# Designing a minibinder for deoxynucleotide monophosphate kinase

The target is deoxynucleotide monophosphate kinase from Rhodobacterales.

Target sequence: MDPKNNRPWAARCAADSKRPPRILVIGHGRHGKDTAAAMLAKATRGSFVSSSEFAAQKAVFPLVSDLYPDWKAAYADRANHRELWYHAIRAYNLRPGPTLTEQILADHDIYVGMRSRAEFERSRNLFDLVIWVDRSKVLPPEQGYSMELTVEDADWVLDNNRCLKQLEVQTVAVVLEYCW

Starting binder: SEERKRLKKELAEIKQPLSPNHEEFRKKVQAGASDKELFEVLKKFNSKERRELAKRFSVEVTYFIFDIIRDNR

A model of the two together, with the target as the first chain:
């Protein structure tokens, strides 16, 4: 993996986009993607929603609305039905219409938790920056079909193997470099 | 503002030599330059200079720098 640490800030600043940068945050489960996304959102005045909760509402619950009282119940049970969630999300994004990524980016700036190679390839050009959050010295990588992306897909790696303050320092540094 | 006072204090605490752009920024802050004037100096920073700035400032001051940039570009 070769993060792009020398991307010219002045070119982005001179172009003067008033919108926050569009950022994709990826990494293994429990490696701190939501924490990093919150710090990025603060630094950029951007916003994010949980992509998994959004997917629960849009892609999964409609398929199982006869089995759960609401999308929150389906979401709470997702660990017991990982294959259903994988295939439901994939099928949703193949529909003729906007993908979950496109829908989230219509109202938010940061997408958290993309796992599919196909979705990443389709969506990469929608993002200004791809960030991998790594906590692999503390937690093992996930197994199985749930994570198809690797650190090599990212422009920048945030090291989340130390304290929360150290993560925040790295987060503001990446914003200073890429997203001015 | 509280943020401006903190920025002044943190700039005064930097002991080692920095680039000419960093020194211009420091001088403008100490002289009470407007946010717009500060933005015009910040525009000149290259990526290395921006990285060095982040190493010296607290995250709170860094967030204030982001506000200056967003509000004046």
């Amino acid at each position: 993996m070769d993060p792009k640490n020398n991307r010219p800030w002045a070119a982005r600043c001179a172009a003067d986009s008033k919108r926050p940068p569009r950022i994709l945050v990826i990494g293994h489960g429990r490696h701190g993607k939501d924490t990093a996304a919150a710090m990025l959102a603060k630094a950029t005045r951007g916003s994010f929603v949980s992509s998994s909760e959004f997917a629960a509402q849009k892609a999964v619950f409609p398929l199982v609305s006869d089995l759960y009282p609401d999308w929150k119940a389906a979401y709470a049970d997702r660990a017991n039905h990982r294959e259903l969630w994988y295939h439901a999300i994939r099928a949703y994004n193949l529909r003729p219409g906007p993908t979950l990524t496109e829908q989230i980016l219509a109202d938010h700036d940061i997408y958290v938790g993309m796992r599919s190679r196909a979705e990443f390839e389709r969506s990469r050009n929608l993002f200004d920056l791809v960030i991998w959050v790594d906590r692999s010295k503390v937690l093992p990588p996930e197994q199985g079909y749930s994570m198809e992306l690797t650190v090599e897909d990212a422009d920048w790696v945030l090291d989340n193997n130390r304290c929360l303050k150290q993560l925040e320092v790295q987060t503001v540094a990446v914003v200073l470099e890429y997203c001015w | 503002s509280e943020e401006r006072k903190r920025l002044k204090k943190e700039l005064a605490e930097i002991k080692q030599p920095l680039s000419p752009n960093h020194e211009e920024f420091r001088k403008k802050v100490q002289a009470g330059a407007s946010d717009k004037e500060l933005f015009e100096v910040l525009k000149k920073f290259n990526s290395k200079e921006r990285r060095e700035l982040a190493k010296r400032f607290s995250v709170e001051v860094t967030y204030f720098i982001f506000d200056i940039i967003r509000d004046n570009r």

Nothing here has been measured in the laboratory: all structures and effects on binding are a model's predictions.

## Trial 1: R50->Y, T62->V, Y63->D, D67->Y

With R50->Y, T62->V, Y63->D and D67->Y, the design is far less likely to bind than the starting binder, by the model. Originally, binder R50 in helix 4 lies against target L176 and W180 and hydrogen-bonds to the E177 backbone. In helix 5, binder T62 meets target V172 and L176, binder Y63 hydrogen-bonds to target E168, and binder D67 forms a salt bridge with target R45. The variant cannot be placed reliably, so any of these interactions could account for the loss.

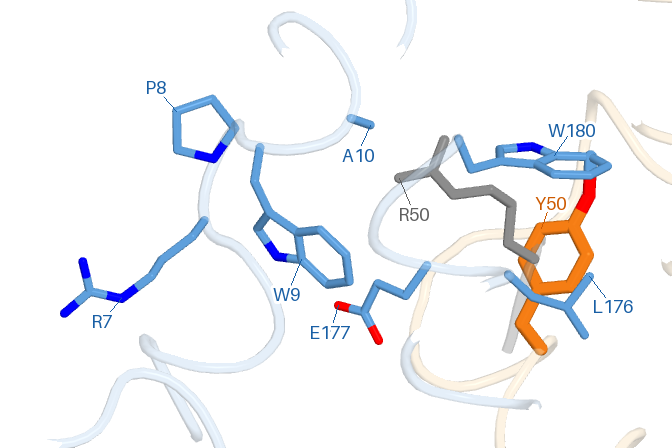
Binder R50->Y, with the old side chain gray and the new one orange, near target L176, E177 and W180 in blue. Throughout, dashed lines are the polar contacts of just the one model drawn; only those that persist from model to model count as bonds in the text.

## Trial 2: A54->L

A54->L makes binding less likely, according to the model. The binder's small alanine in helix 4 sits against target A173. Leucine may be too bulky for this space, although the variant's position is too uncertain to confirm crowding.

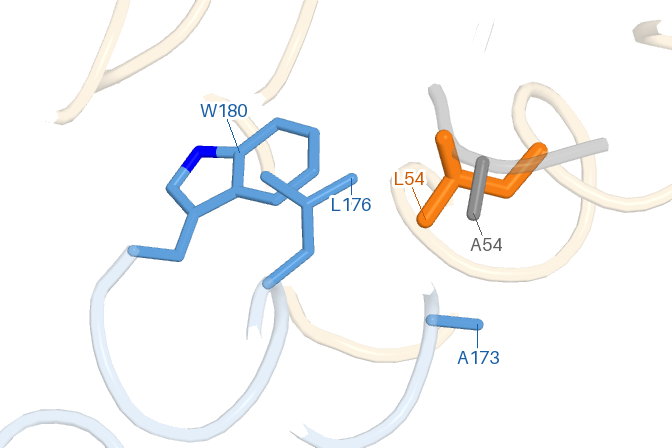
Binder A54->L near target A173, L176 and W180.

## Trial 3: T62->H, D67->S

Together, T62->H and D67->S lower the predicted likelihood of binding. Histidine brings a larger, polar ring to the position facing target V172 and L176, while serine lacks the charge that pairs with target R45. Either could hurt, and no dependable structure emerges to distinguish them.

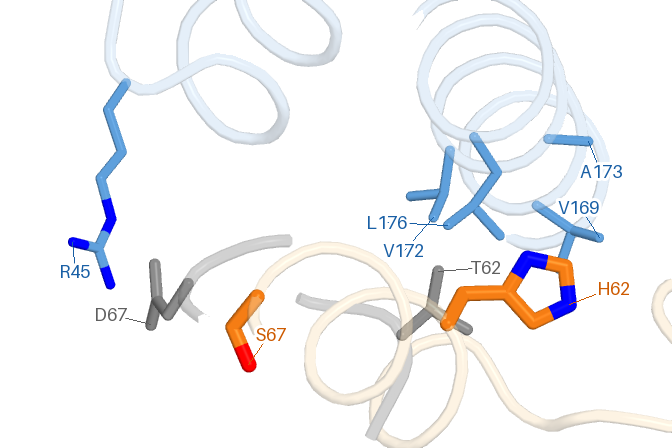
Binder T62->H and D67->S with target R45, V172 and L176.

## Trial 4: L42->K, F45->Y, R50->L, Y63->F

Given L42->K, F45->Y, R50->L and Y63->F, the model finds binding far less likely. Binder L42 in helix 3, F45 in the following loop and R50 all originally contact target W180. The swaps put a charge into this cluster and remove the hydrogen-bonding groups of binder R50 and Y63. These are plausible costs, but the variant has no clear placement.

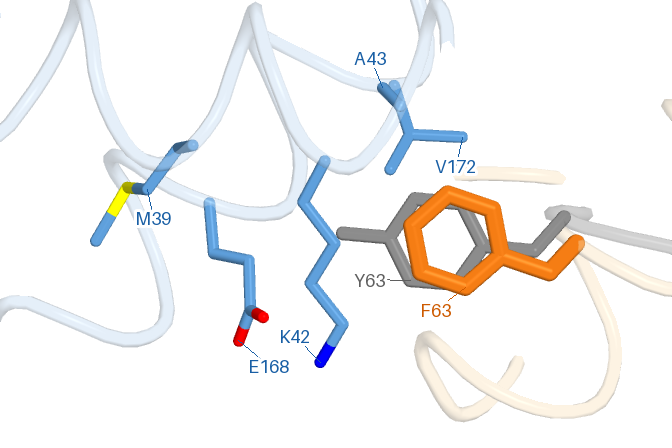
Binder Y63->F near target K42, A43, E168 and V172.

## Trial 5: K43->V

K43->V leaves the design about as likely to bind, by the model. The helix 3 lysine has no consistent target contact, and valine only grazes target W180. Elsewhere, binder R73 loses its hydrogen bond to the backbone of target S17. The swap is not kept.

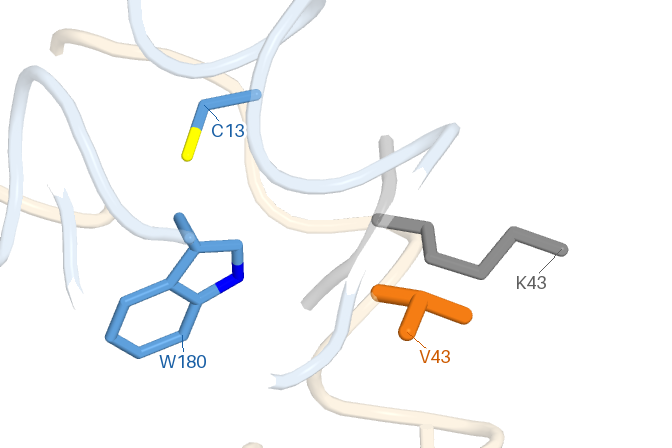
Binder K43->V with target C13 and W180.

## Trial 6: L42->N, F45->L, R50->W, I69->E

After L42->N, F45->L, R50->W and I69->E, binding is predicted to be much less likely. Each original residue, including binder I69 in helix 5, touches target W180. Polar asparagine and charged glutamate probably cover its ring poorly, though the model offers no reliable arrangement to check.

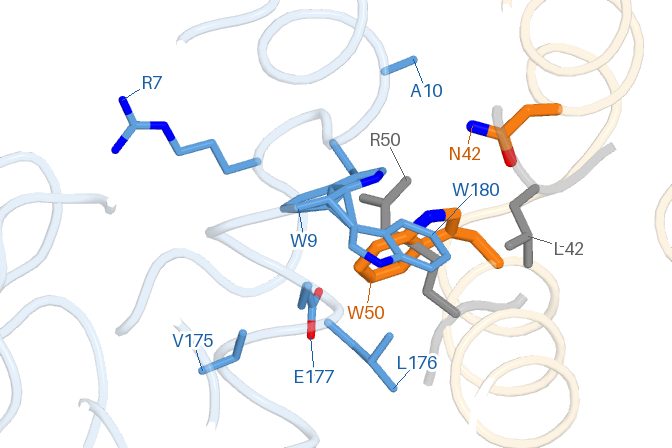
Binder R50->W and L42->N, overlaid on the earlier pose, near target L176, E177 and W180.

## Trial 7: F39->L, R50->D, R51->Y, I69->L

The combination F39->L, R50->D, R51->Y and I69->L is far less likely to bind in the model. Binder R51 originally forms a salt bridge with target E177, so removing its charge and placing aspartate next door may turn attraction into repulsion. Binder I69 contacts target W180, while binder F39 has no stable partner. With the variant's placement unresolved, the causes cannot be separated.

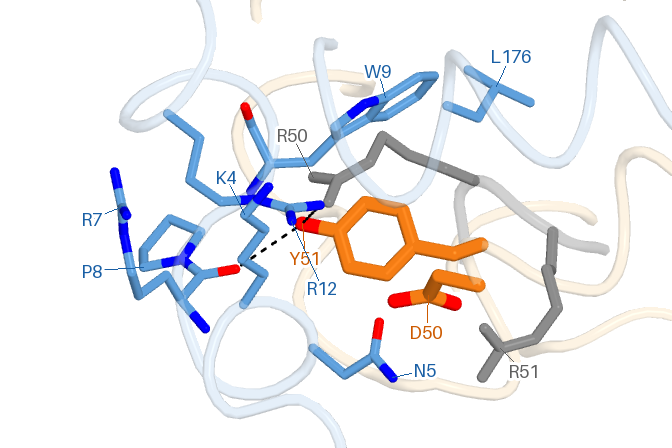
Binder R51->Y and R50->D with target R7, W9, R12 and L176.

## Trial 8: F45->Y

F45->Y leaves the predicted chance of binding essentially unchanged. Both rings rest against target W180, suggesting that this binder loop tolerates a hydroxyl without profiting from it. The starting binder remains the best design so far.

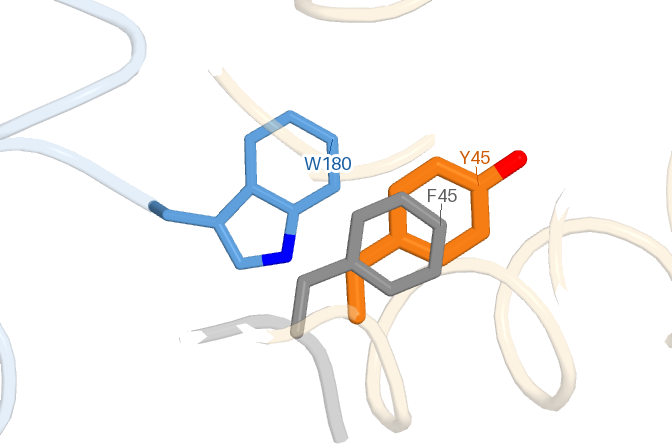
Binder F45->Y beside target W180.

## Trial 9: L42->E, R50->Q, T62->Q, R73->P

L42->E, R50->Q, T62->Q and R73->P make the design far less likely to bind, by the model. The first three alter residues facing the hydrophobic target side chains V172, L176 and W180. Proline at the binder's end also lacks the hydrogen-bond donors with which arginine reaches the backbone of target S17 and W180. Several losses may combine, but the resulting structure is uncertain.

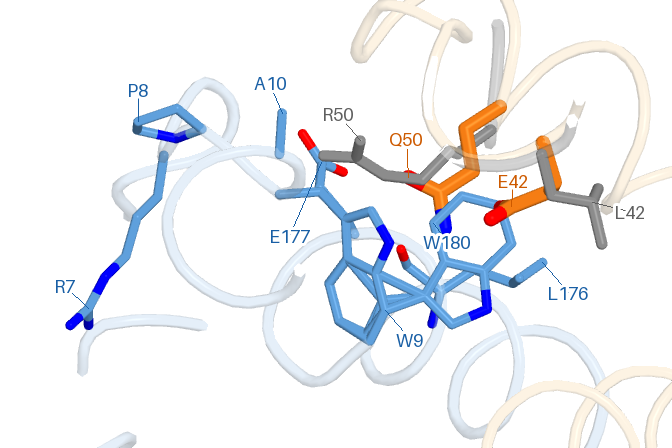
Binder R50->Q and L42->E, overlaid on the earlier pose, near target L176, E177 and W180.

## Trial 10: S47->R, F57->L

With S47->R and F57->L, the design is more likely to bind, by the model. Binder S47 in helix 4 only brushes target N6 and E177, whereas the longer, positive arginine lies against E177 and forms a salt bridge. Binder loop position 57 has no steady target contact before or after. The salt bridge is the likelier explanation, though it is not tested alone. Both swaps enter the best design so far.

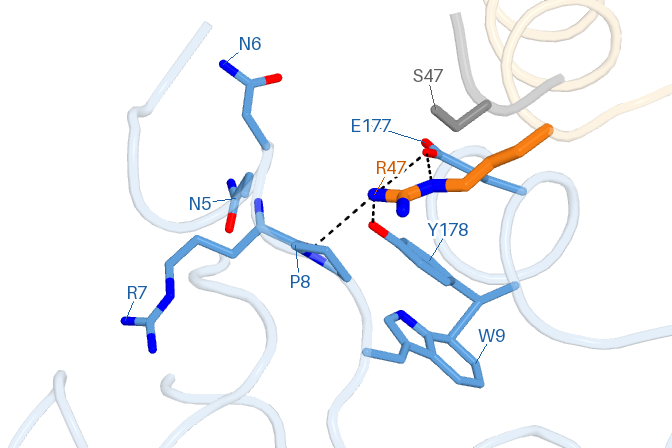
Binder S47->R near target N6, E177 and Y178.

## Trial 11: R50->F

R50->F sharply reduces the predicted likelihood of binding. In the best design so far, binder R50 rests on target W180; with phenylalanine, no trustworthy complex emerges. A hydrophobic ring appears insufficient here, perhaps because arginine's reach and positive charge suit both the tryptophan and nearby target E177.

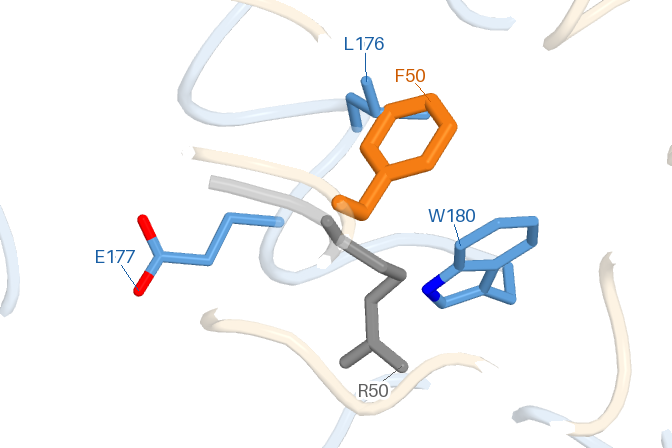
Binder R50->F, overlaid on the earlier pose, with target L176, E177 and W180.

## Trial 12: R50->E, E60->N

Pairing R50->E with E60->N makes binding far less likely in the model, and leaves the placement uncertain. Binder E60 in helix 5 has no regular target partner at this stage. Suspicion therefore falls on the charge reversal, which replaces the arginine on target W180 and could repel target E177.

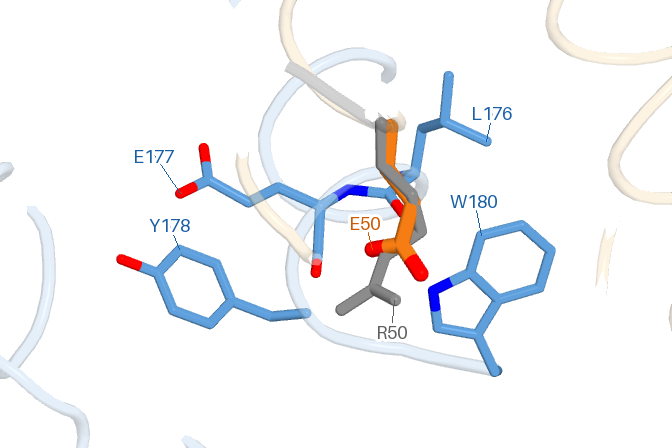
Binder R50->E, overlaid on the earlier pose, with target L176, E177 and W180.

## Trial 13: R47->V, Y63->F, D67->E, R70->N

For R47->V, Y63->F, D67->E and R70->N, the model judges binding about as likely as before. Previously, binder R47 pairs with target E177, binder Y63 meets target K42 and A43, and binder D67 and R70 contact target R45. None of the replacements holds a steady contact, but the binder sits differently, so the result does not show that the old contacts are dispensable. The swaps are set aside.

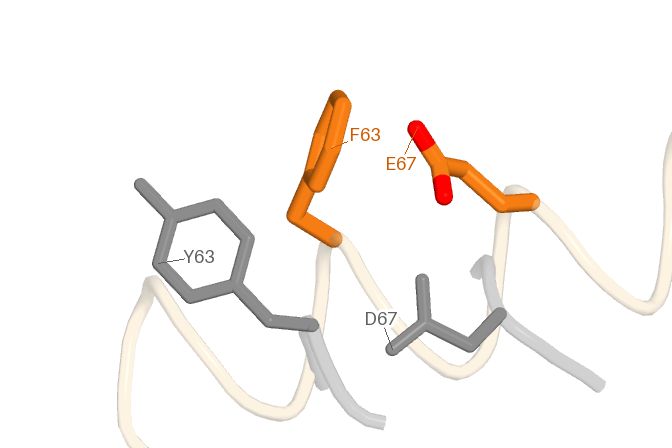
Binder Y63->F and D67->E, with the old binder overlaid on the new pose and no target residue close enough to draw.

## Trial 14: R47->S, V59->P

R47->S and V59->P yield a design predicted to be less likely to bind. Serine gives up the salt bridge to target E177. In helix 5, binder V59 contacts target E168 and V172, while proline here only skims E168. Either loss may contribute.

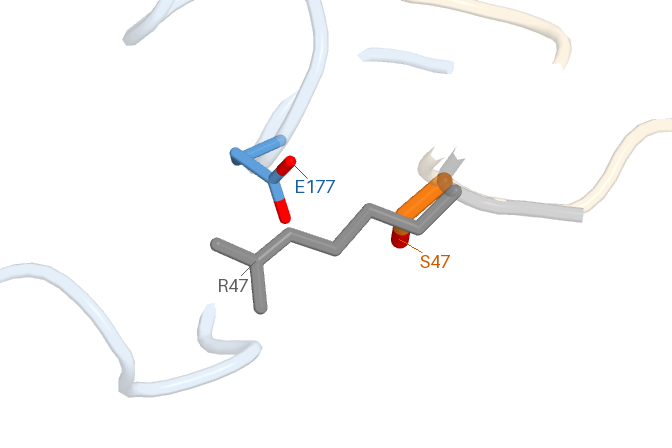
Binder R47->S near target E177, with the old binder overlaid on the new pose.

## Trial 15: F66->L

F66->L makes the design far more likely to bind, by the model. This helix 5 residue keeps its contacts with target A43, V175 and L176 but leaves V172. Binder R70 gains contact with target T44, and binder A54 loses contact with target L176. The smaller leucine may fit this hydrophobic patch more comfortably, although the contacts alone do not explain so large a gain. The swap is carried forward.

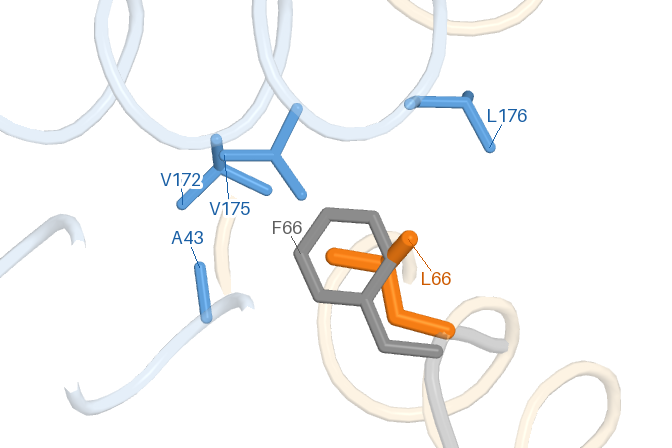
Binder F66->L among target A43, V172, V175 and L176.

## Trial 16: R51->N, I65->F

With R51->N and I65->F, the modelled chance of binding falls steeply. Binder R51 loses its salt bridge to target E177, and asparagine merely grazes target M1. Binder position 65 in helix 5 only brushes target L176 with either residue.

The neighbors also shift. Binder R50 trades its interactions with target L176 for a salt bridge to E177, binder R47 leaves target Y178, and binder R73 gains a hydrogen bond to the target C179 backbone. Losing binder R51 is a plausible cause, though unproven.

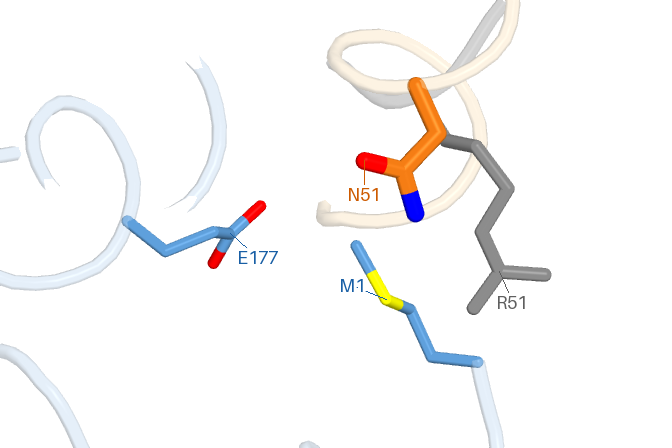
Binder R51->N with target M1 and E177, the old binder overlaid on the new pose.

## Trial 17: V41->A, K55->N, V59->P, R70->Y

V41->A, K55->N, V59->P and R70->Y together make binding more likely, the model predicts. Binder Y70 retains the hydrogen bond to the target A43 backbone and the contacts with T44 and R45. It also reaches target C179 and, being neutral, removes a positive charge from beside R45. Binder P59 keeps target E168 and V169 while exchanging V172 for K165.

Binder A41, like the valine before it, has no steady contact, and binder N55 lightly touches target A173. Elsewhere, binder R51 and A54 gain contacts with target W156 and L176, respectively, while binder R50 loses its hydrogen bond to the target L176 backbone. Relief of repulsion may help, but no swap can be credited alone. All four are kept.

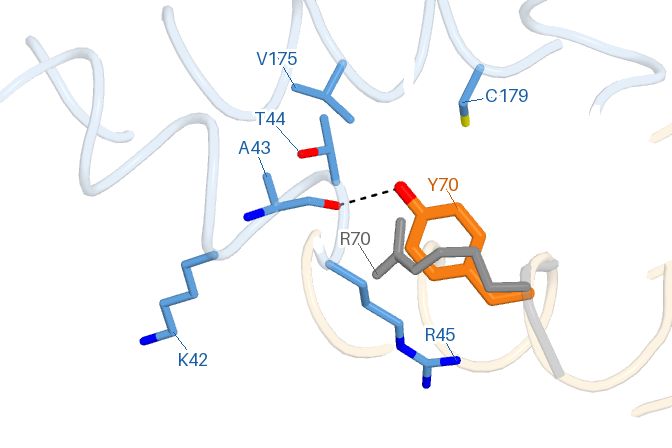
Binder R70->Y near target A43, T44, R45 and C179.

## Trial 18: F39->L, R47->K, T62->M, Y63->S

The variant carrying F39->L, R47->K, T62->M and Y63->S is much less likely to bind, by the model. In the best design so far, binder F39 touches target W180, binder R47 pairs with target E177, and binder T62 meets target V172 and L176. Binder Y63 spans target K42, A43 and V172 and hydrogen-bonds to E168. Serine probably cannot fill that space, and methionine may crowd its own site, but the variant's position is unreliable. The swaps are dropped.

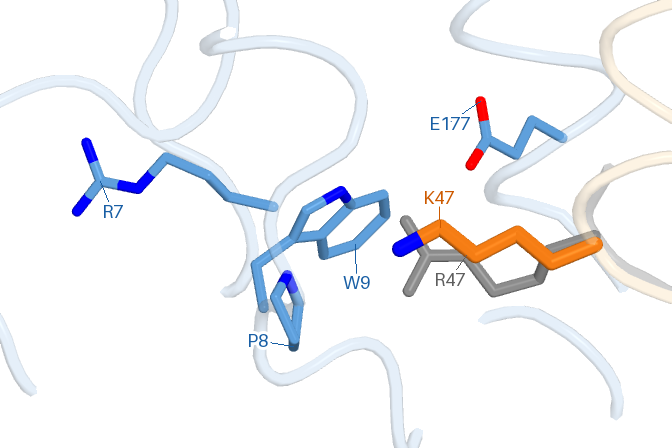
Binder R47->K, overlaid on the earlier pose, near target R7, W9 and E177.

## What this target wants from a binder

The best design overall comes from trial 17 and carries V41->A, S47->R, K55->N, F57->L, V59->P, F66->L and R70->Y. It is predicted to be far more likely to bind than the start, with a confidently modelled interface.

Final binder: SEERKRLKKELAEIKQPLSPNHEEFRKKVQAGASDKELFEALKKFNRKERRELANRLSPEVTYFILDIIYDNR

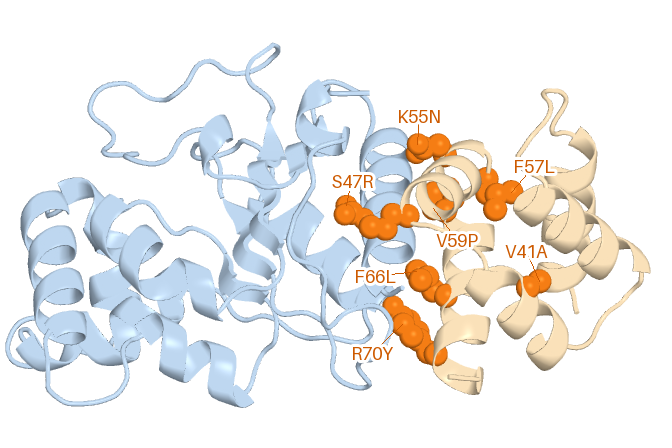
The final complex, with the target pale blue, the binder pale orange and side chains that differ from the start as orange spheres.

The predictions favor a binder whose helix 5 covers the hydrophobic surface of target A43, V172, V175 and L176. Leucine at binder position 66 is the only gain traced to a single swap. Around it, the favored binder has compact T62, a tyrosine at 63 that hydrogen-bonds to target E168, and acidic D67 and D71 with neutral Y70 beside target R45. Binder P59 appears in both a loss and a gain, so its own value is unsettled.

On binder helix 4, the predictions favor arginines at 47 and 51 to pair with target E177, arginine at 50 against target L176 and W180, and small alanine at 54. Binder F39, L42, K43 and I69 supply further cover for target W180 through their rings and carbon chains.

The clearest change to avoid is replacing binder R50: every variant lacking it is far less likely to bind in the model, although only phenylalanine is tested alone. Leucine's bulk at binder position 54 is also disfavored. Polar residues at binder position 42 and larger ones at 62 look risky too, but that evidence comes only from combined swaps.